# Mutating a minibinder against a DinB-like domain-containing protein

The target was a DinB-like domain-containing protein, with the sequence: MTETQMLINQTADAYQWINKLVETVPFEKWKIIPPTVESSIDWQLGHLIISQYFHSILVIRGHQMDILQQLPIREYSDLFTQSEPSQSVGKVASAKLLADLRVMQQKSLAVLTTLQVWELDHRLEPTPTAHPIATTKREAIDWNIKHTMYHCGQIGLIKRVVDKRHDFGLRVAK

The starting minibinder had the sequence: RNLTKDDRAVIRRILKKMKKFLAKYPQYRAEQQRFHDELMKIIRESPPEERLEFLEDVEEALTQFNDLNSDESKAFFD

Co-folded model of the target and the binder:
Amino acid sequence: MTETQMLINQTADAYQWINKLVETVPFEKWKIIPPTVESSIDWQLGHLIISQYFHSILVIRGHQMDILQQLPIREYSDLFTQSEPSQSVGKVASAKLLADLRVMQQKSLAVLTTLQVWELDHRLEPTPTAHPIATTKREAIDWNIKHTMYHCGQIGLIKRVVDKRHDFGLRVAK
Amino acid sequence: RNLTKDDRAVIRRILKKMKKFLAKYPQYRAEQQRFHDELMKIIRESPPEERLEFLEDVEEALTQFNDLNSDESKAFFD
């Protein structure tokens, strides 16, 4: 297995964890902002759309015209990175956030499959705002995985409050 | 090649937007060329009944690109 294929598999796994966490939560509960967490499932997914675009696409291959034609990247950046979670309530349908996250995840994985292993050491594509952590494409892809799993933890906590504790489906050894 | 009045209006807005952006941000010439190539492809190849929608999609994508990469945009991942 190449290093690139390992990163692709880890990215796909992180995306699957997000999808499983939210698939059983009724959309009306996605808008709830528990005081103890100060975030919502809506906000978490909108945030992941933007972070996955930035870390796995924009700094890897630059802006993608098909994504900009299909997804409201600027609106989601304003609502789900710059604004307090309370400001996002009622602005985007939860079903649309889920559909747009799925689109972003598909395009993210497609971009990563275009990488040759020697490109992992290349510097990031330039952006107006410097990447806070990574200097190479390897580091940005790695950060995207870690950041996604960090938000899995936050979603799990929100889910306990607004719905019920997530069943991770972990196998009991015989 | 039977461009409607609405098609022509969208095309003119796209080209004006590109010219204005490149005057200020010439470093994005290669990216703007990709939008121009897509615009020409739509004009050349799209069925008349779908063309306006495709042109408006390009206009939206160009608008987002220019906004996200301008010095006036402070919201992009900031």

All effects on binding, like the structures used to explain them, were computed rather than measured.

Round 1. With the starting design as the parent, the binder mutations p.Phe76Lys + p.Asp78Phe were predicted to diminish binding greatly. Phe76, in helix 4, had rested against target Leu58, while the binder's loop residue Asp78 had no steady partner. The variant could not be placed reliably on the target. Losing a hydrophobic contact may have mattered, but the two mutations could not be judged separately.

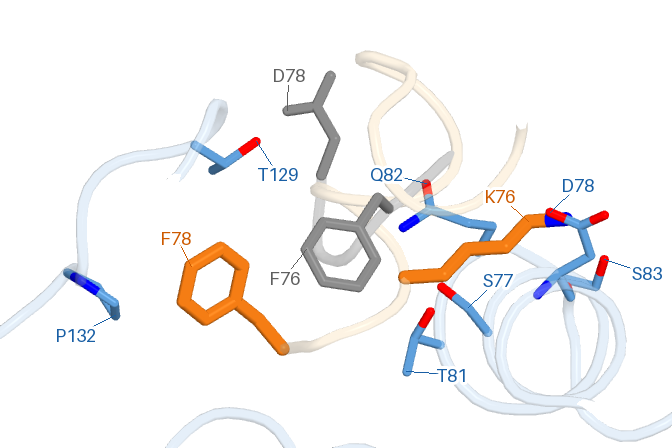
Close-up of p.Phe76Lys + p.Asp78Phe laid onto the parent's pose, with old side chains gray, new ones orange and target residues, including Ser77, Thr81, Gln82 and Thr129, blue. The close-ups each come from a single predicted structure, whose polar contacts are dashed; the text counts only contacts that most of the models share.

Round 2. For p.Asp57Leu, the predicted effect was strongly negative, and the parent was kept. Asp57, in helix 3, had lain against target Gln69, but no dependable binding mode emerged with leucine. The two side chains have a similar branched shape, which suggested that a purely hydrophobic group was a poor neighbor for the target's polar amide.

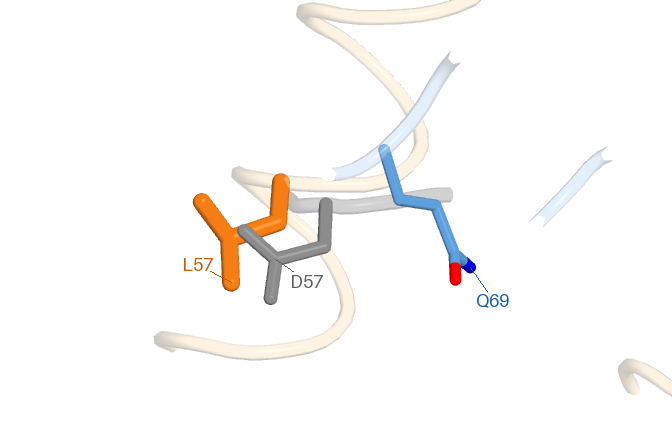
The p.Asp57Leu variant laid onto the parent's pose, beside target Gln69.

Round 3. The p.Asn69Tyr variant scored far below the parent. Asn69, in helix 3, had formed a hydrogen bond with target His63, whereas the tyrosine's contacts remained uncertain. Tyrosine can also form hydrogen bonds, but its hydroxyl sits at the end of a large, rigid ring and probably could not stand in for the compact amide.

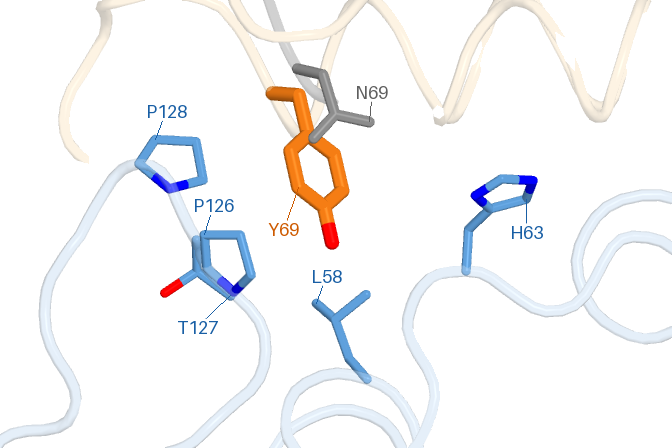
The p.Asn69Tyr mutation with target Leu58, His63 and Pro126 to Pro128.

Round 4. At the same position, p.Asn69Gln was predicted to be highly damaging. Glutamine retained the amide group that had bonded to target His63 and added just one methylene, yet the complex could no longer be modelled with confidence. Together with the tyrosine result, this suggested that the parent had little room for a longer side chain here.

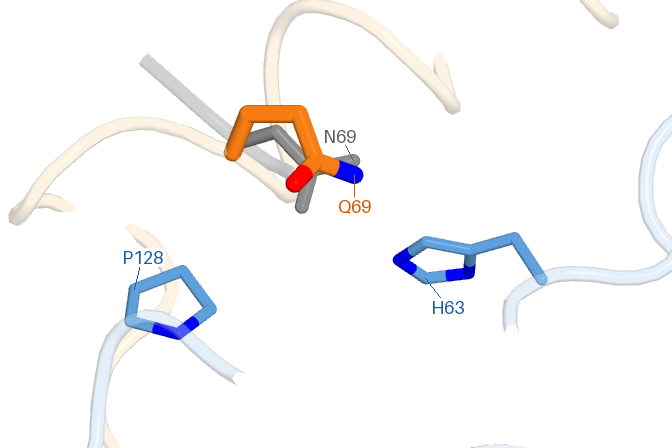
The p.Asn69Gln mutation with target His63 and Pro128.

Round 5. A design carrying p.Arg34Met + p.Leu68Tyr was expected to be a much weaker binder. Arg34, in helix 2, had only grazed target Met65, while binder Leu68, in helix 3, had nestled among target His63, Ile73 and Arg74. The new arrangement was unresolved. Crowding by the larger tyrosine was a plausible cause, although a contribution from the methionine could not be excluded.

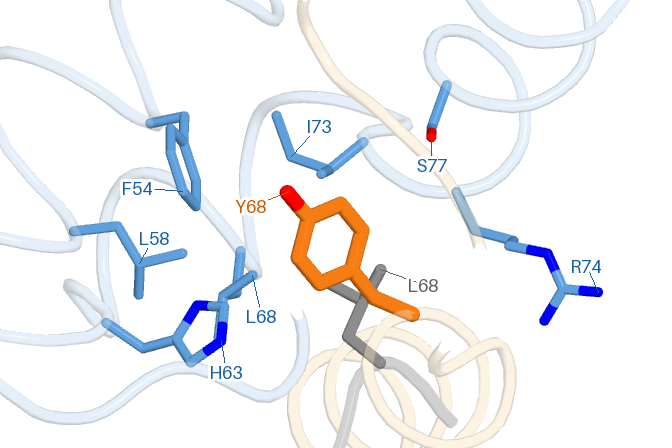
The binder's p.Leu68Tyr mutation among target residues including His63, Ile73 and Arg74.

Round 6. The mutation p.Phe65Ile was predicted to diminish binding sharply. From helix 3, the Phe65 ring had pressed against target His63 and Leu68; the isoleucine variant gave no trustworthy structure. Isoleucine is also hydrophobic, but it is shorter and branches near the backbone, so the reach or flat face of the ring may have been what this patch needed.

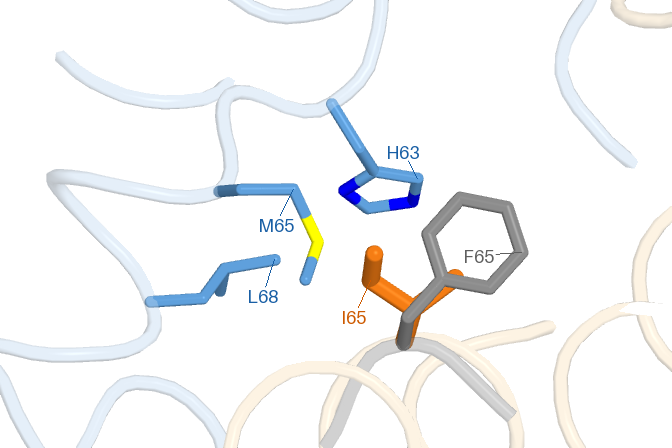
The p.Phe65Ile mutation with target His63, Met65 and Leu68.

Round 7. The p.Asp67Gln mutation was predicted to be tolerated, scoring about level with the parent, which was retained. Asp67, in helix 3, had made a salt bridge with target Arg74, and the neutral glutamine only brushed that residue. The charge pair apparently contributed little overall, as can happen at protein surfaces where water competes for both partners.

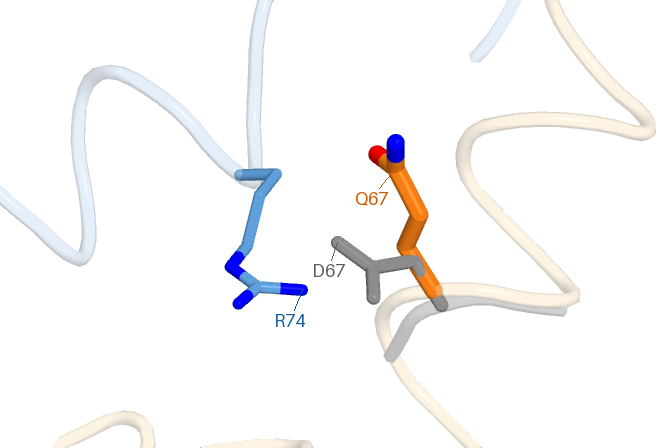
The p.Asp67Gln mutation beside target Arg74.

Round 8. Combining p.Gln64Ile + p.Asn69Gly had a large negative predicted effect. Gln64, in helix 3, had hydrogen-bonded to the target backbone at Leu68, Leu71, Ile73 and Arg74 while leaning on target Leu68 and Pro72. The variant had no reliable placement. An isoleucine side chain cannot make those bonds, and glycine both removes the amide that met target His63 and tends to destabilize helices, so either mutation could have been responsible.

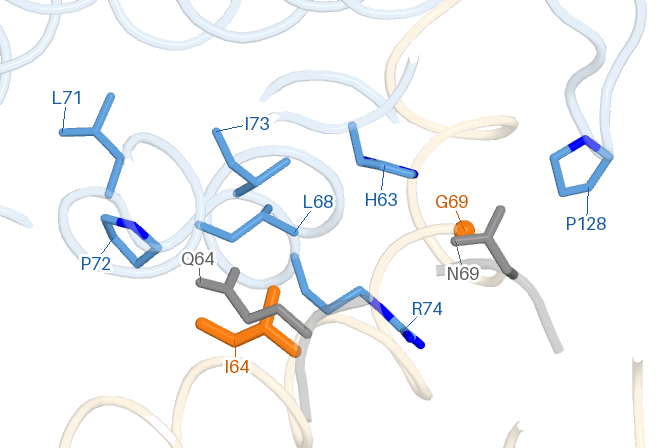
The p.Gln64Ile + p.Asn69Gly variant laid onto the parent's pose, with target residues including His63, Leu68 and Leu71 to Arg74.

Round 9. The pair p.Asp57Asn + p.Ala61Met scored far below the parent. Both helix 3 residues had touched target Gln69, and Ala61 had also met target Leu68. How the variant would sit was unclear. An alanine in contact often marks a close approach between helices, where methionine might not fit, but the simultaneous loss of charge at position 57 left the cause open.

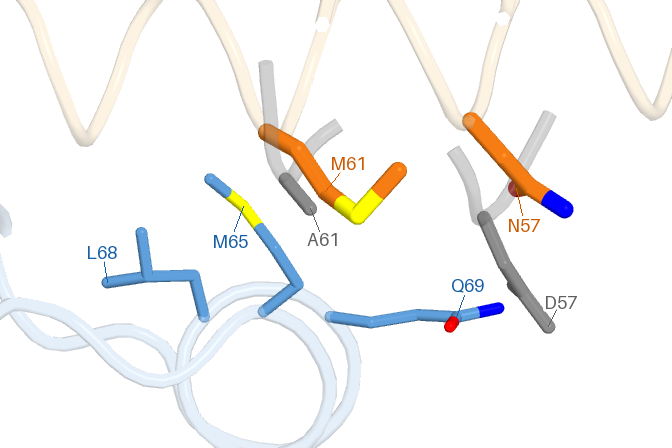
The p.Asp57Asn + p.Ala61Met mutations with target Met65, Leu68 and Gln69.

Round 10. With p.Glu38Asp + p.Phe76Met, the design was expected to be a weaker binder. Glu38, in helix 2, had lain against target Met65, and Phe76 against target Leu58. The mutations preserved charge and hydrophobicity, respectively, but shortened one side chain and removed the other's ring. Either might have loosened the packing, though the modelled complex was too uncertain to tell.

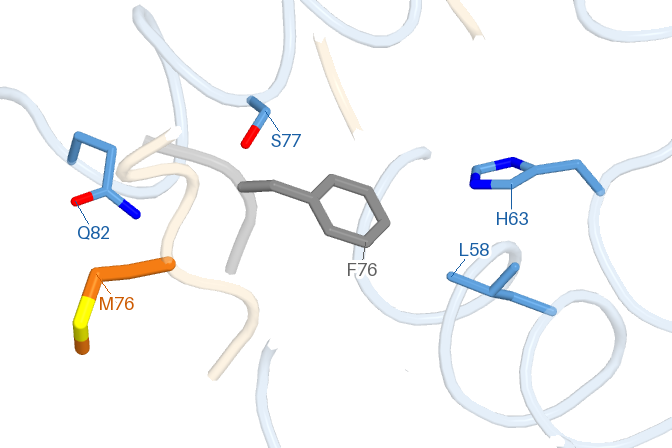
The p.Phe76Met mutation laid onto the parent's pose, with target Leu58, His63, Ser77 and Gln82.

Round 11. Together, p.Phe65Asn + p.Ala75Val were predicted to be damaging, leaving the starting design as the parent. Phe65 had covered target His63 and Leu68, and the backbone of Ala75, in helix 4, had hydrogen-bonded to target Gln82. No new contacts could be assigned with confidence. Both the loss of the ring and valine's lower helix propensity were possible explanations.

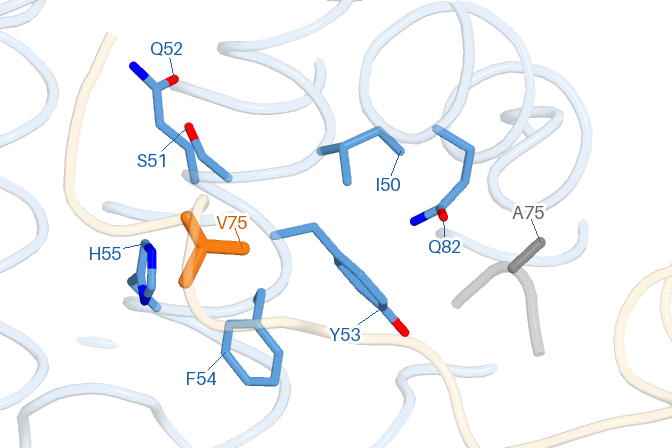
The p.Ala75Val mutation laid onto the parent's pose, with target Ile50 to His55 and Gln82.

Round 12. The mutation p.Asp57Lys was predicted to boost binding, and this variant became the parent. Lysine lay against target Gln69 just as aspartate had, so that contact alone did not explain the gain. Given the leucine result, a long, flexible side chain with a charged tip may have suited this polar spot, or the reversal of charge may have helped over a longer range.

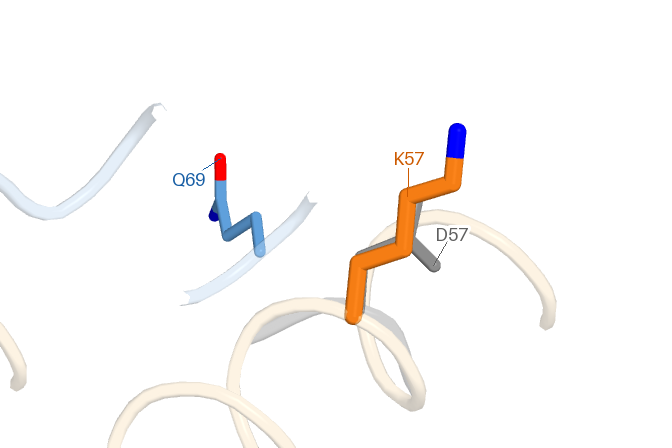
The p.Asp57Lys mutation beside target Gln69.

Round 13. Adding p.Phe35Tyr + p.Phe76Lys was predicted to be advantageous, and both were carried forward with Lys57. In helix 2, Tyr35 kept the ring's contact with target Met65. Phe76, which in this parent lay against target Ile50 and Ile73, gave way to a lysine that touched and hydrogen-bonded to target Gln82 and made a backbone hydrogen bond to target Ser77. Elsewhere, binder Ser73 gained a backbone hydrogen bond to target Arg74, and binder Phe77 met target Tyr53. Helix 4 may have settled into a more polar set of contacts, but neither mutation could be credited alone. Lys76 had also appeared in the poorly ranked pair of round 1, a reminder that a pair's result need not apply to each member in another setting.

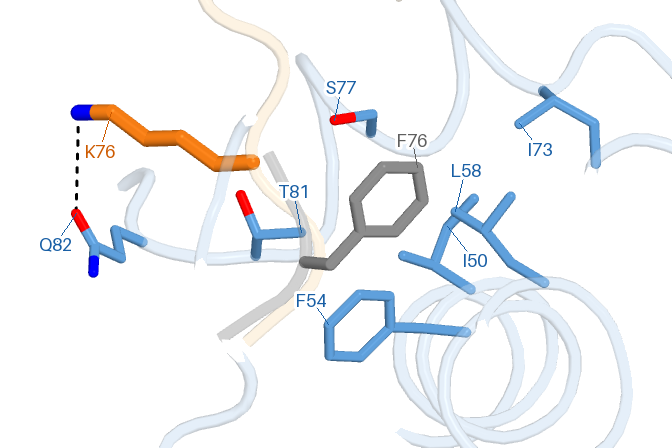
The p.Phe76Lys mutation with target residues including Ile50, Ile73, Ser77 and Gln82.

Round 14. The p.Arg34Leu + p.Gln64Phe variant was expected to be a far weaker binder than the new parent. Arg34 had made only glancing contact with target Met65, whereas Gln64 had still held the target backbone at Leu68, Leu71, Ile73 and Arg74. No convincing complex emerged. Replacing that amide with a bulky, nonpolar ring seemed the likelier cause, though it was not tested alone.

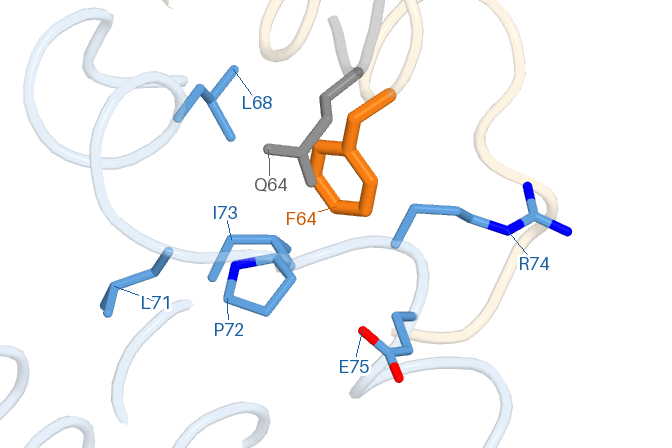
The p.Gln64Phe mutation laid onto the parent's pose, with target Leu68 and Leu71 to Glu75.

Round 15. For p.Gln64His + p.Phe65Tyr, the predicted effect was strongly negative. His64 kept the hydrogen bonds to the target backbone at Leu68, Ile73 and Arg74 and added packing against Ile73, but lost the bond to Leu71. Tyr65 still met target His63 and Leu68. Nearby, binder Ala61 lost contact with target Leu68, while Lys57 gained a backbone hydrogen bond to target Gln69. The imidazole or the added hydroxyl may have nudged helix 3 out of its closest fit, even though most contacts survived.

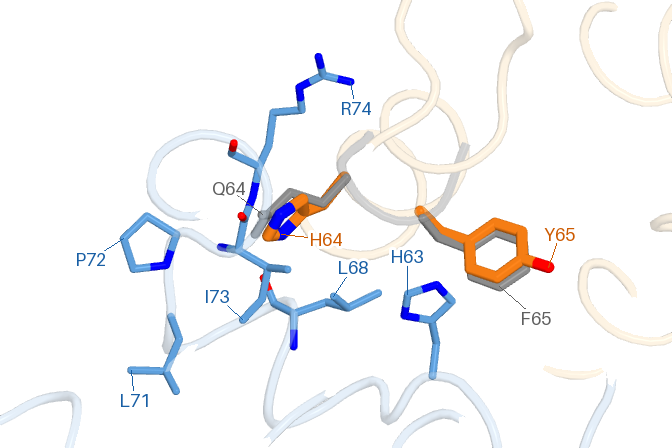
The p.Gln64His + p.Phe65Tyr mutations with target His63, Leu68 and Leu71 to Arg74.

Round 16. The single mutation p.Tyr35Gln was predicted to diminish binding greatly. Glutamine still reached target Met65, but binder Glu38 lost its packing against that methionine, as did Gln64 against target Leu68 and Phe77 against target Tyr53. These scattered losses suggested that an aromatic ring at position 35 helped to seat the binder well beyond its own contact.

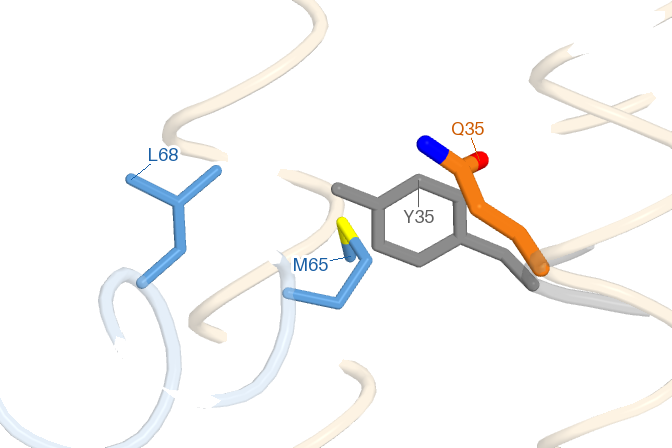
The p.Tyr35Gln mutation with target Met65 and Leu68.

Round 17. For p.Arg34Lys, the predicted effect was roughly neutral, and the parent kept its arginine. Lysine preserved the positive charge and, like arginine, only skimmed target Met65, as might be expected of a conservative change at the rim of an interface. Binder Phe77 lost a contact with target Ile73 at no evident cost.

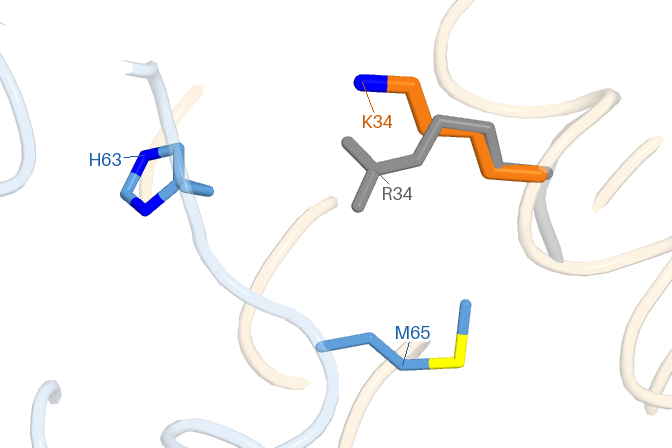
The p.Arg34Lys mutation with target His63 and Met65.

Round 18. The p.Ser73Tyr + p.Asp78Phe variant scored above the parent and replaced it. In helix 4, Tyr73 lay against target Arg74, where serine had made a backbone hydrogen bond. Binder Asp78 had scarcely reached target His47, Thr81 and Gln82, whereas Phe78 settled onto target Phe54 and Leu58. Meanwhile, binder Lys76 lost its backbone bond to target Ser77, and Phe77 left target Tyr53. Covering a hydrophobic patch and laying a ring along the arginine plausibly outweighed these losses, though each mutation's share was unknown. Both mutations from round 1 were now present, suggesting that their value depended on the surrounding sequence.

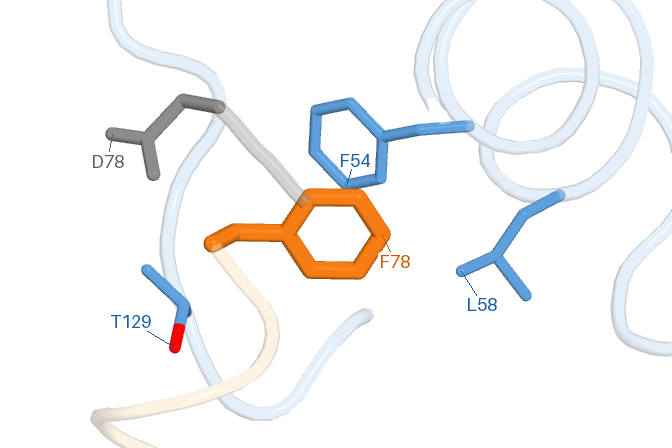
The binder's p.Asp78Phe mutation, with the old binder laid onto the new pose, beside target Phe54, Leu58 and Thr129.

The best design overall carried p.Phe35Tyr + p.Asp57Lys + p.Ser73Tyr + p.Phe76Lys + p.Asp78Phe. It was expected to be a much stronger binder than the starting design, and its interface was modelled with confidence.

Its sequence was: RNLTKDDRAVIRRILKKMKKFLAKYPQYRAEQQRYHDELMKIIRESPPEERLEFLEKVEEALTQFNDLNSDEYKAKFF

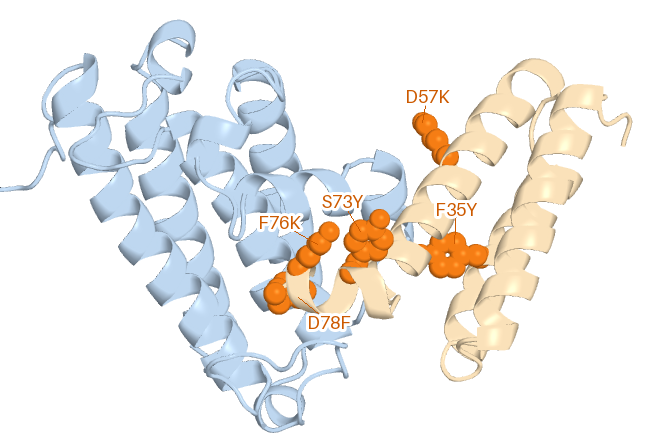
The whole final complex, with the target pale blue, the binder pale orange and the side chains that differ from the start as orange spheres.

The predictions favored a binder centered on helix 3, with Gln64 hydrogen-bonding to the target backbone at Leu68, Leu71, Ile73 and Arg74. Around it sat a small Ala61 against target Leu68 and Gln69, an aromatic Phe65 against target His63, and the binder's aliphatic Leu68 among target His63, Ile73 and Arg74. Every variant that altered one of these four binder residues scored below its parent, although only position 65 was changed alone.

On one flank, the predictions favored lysine at binder position 57 beside target Gln69, and an aromatic ring at 35 joining Glu38 on target Met65. On the other, they favored a design with Tyr73 against target Arg74 and phenylalanines at 77 and 78 over the hydrophobic patch of target Phe54 and Leu58. Lys76 was supported only in combination and had no clear contact in the final complex. Lysine at binder position 34 and glutamine at 67 were predicted to be tolerated. The clearest things to avoid, judging by the single-mutation predictions, were glutamine at 35, leucine at 57, isoleucine at 65 and a larger side chain at 69, even though Asn69 was no longer among the final contacts.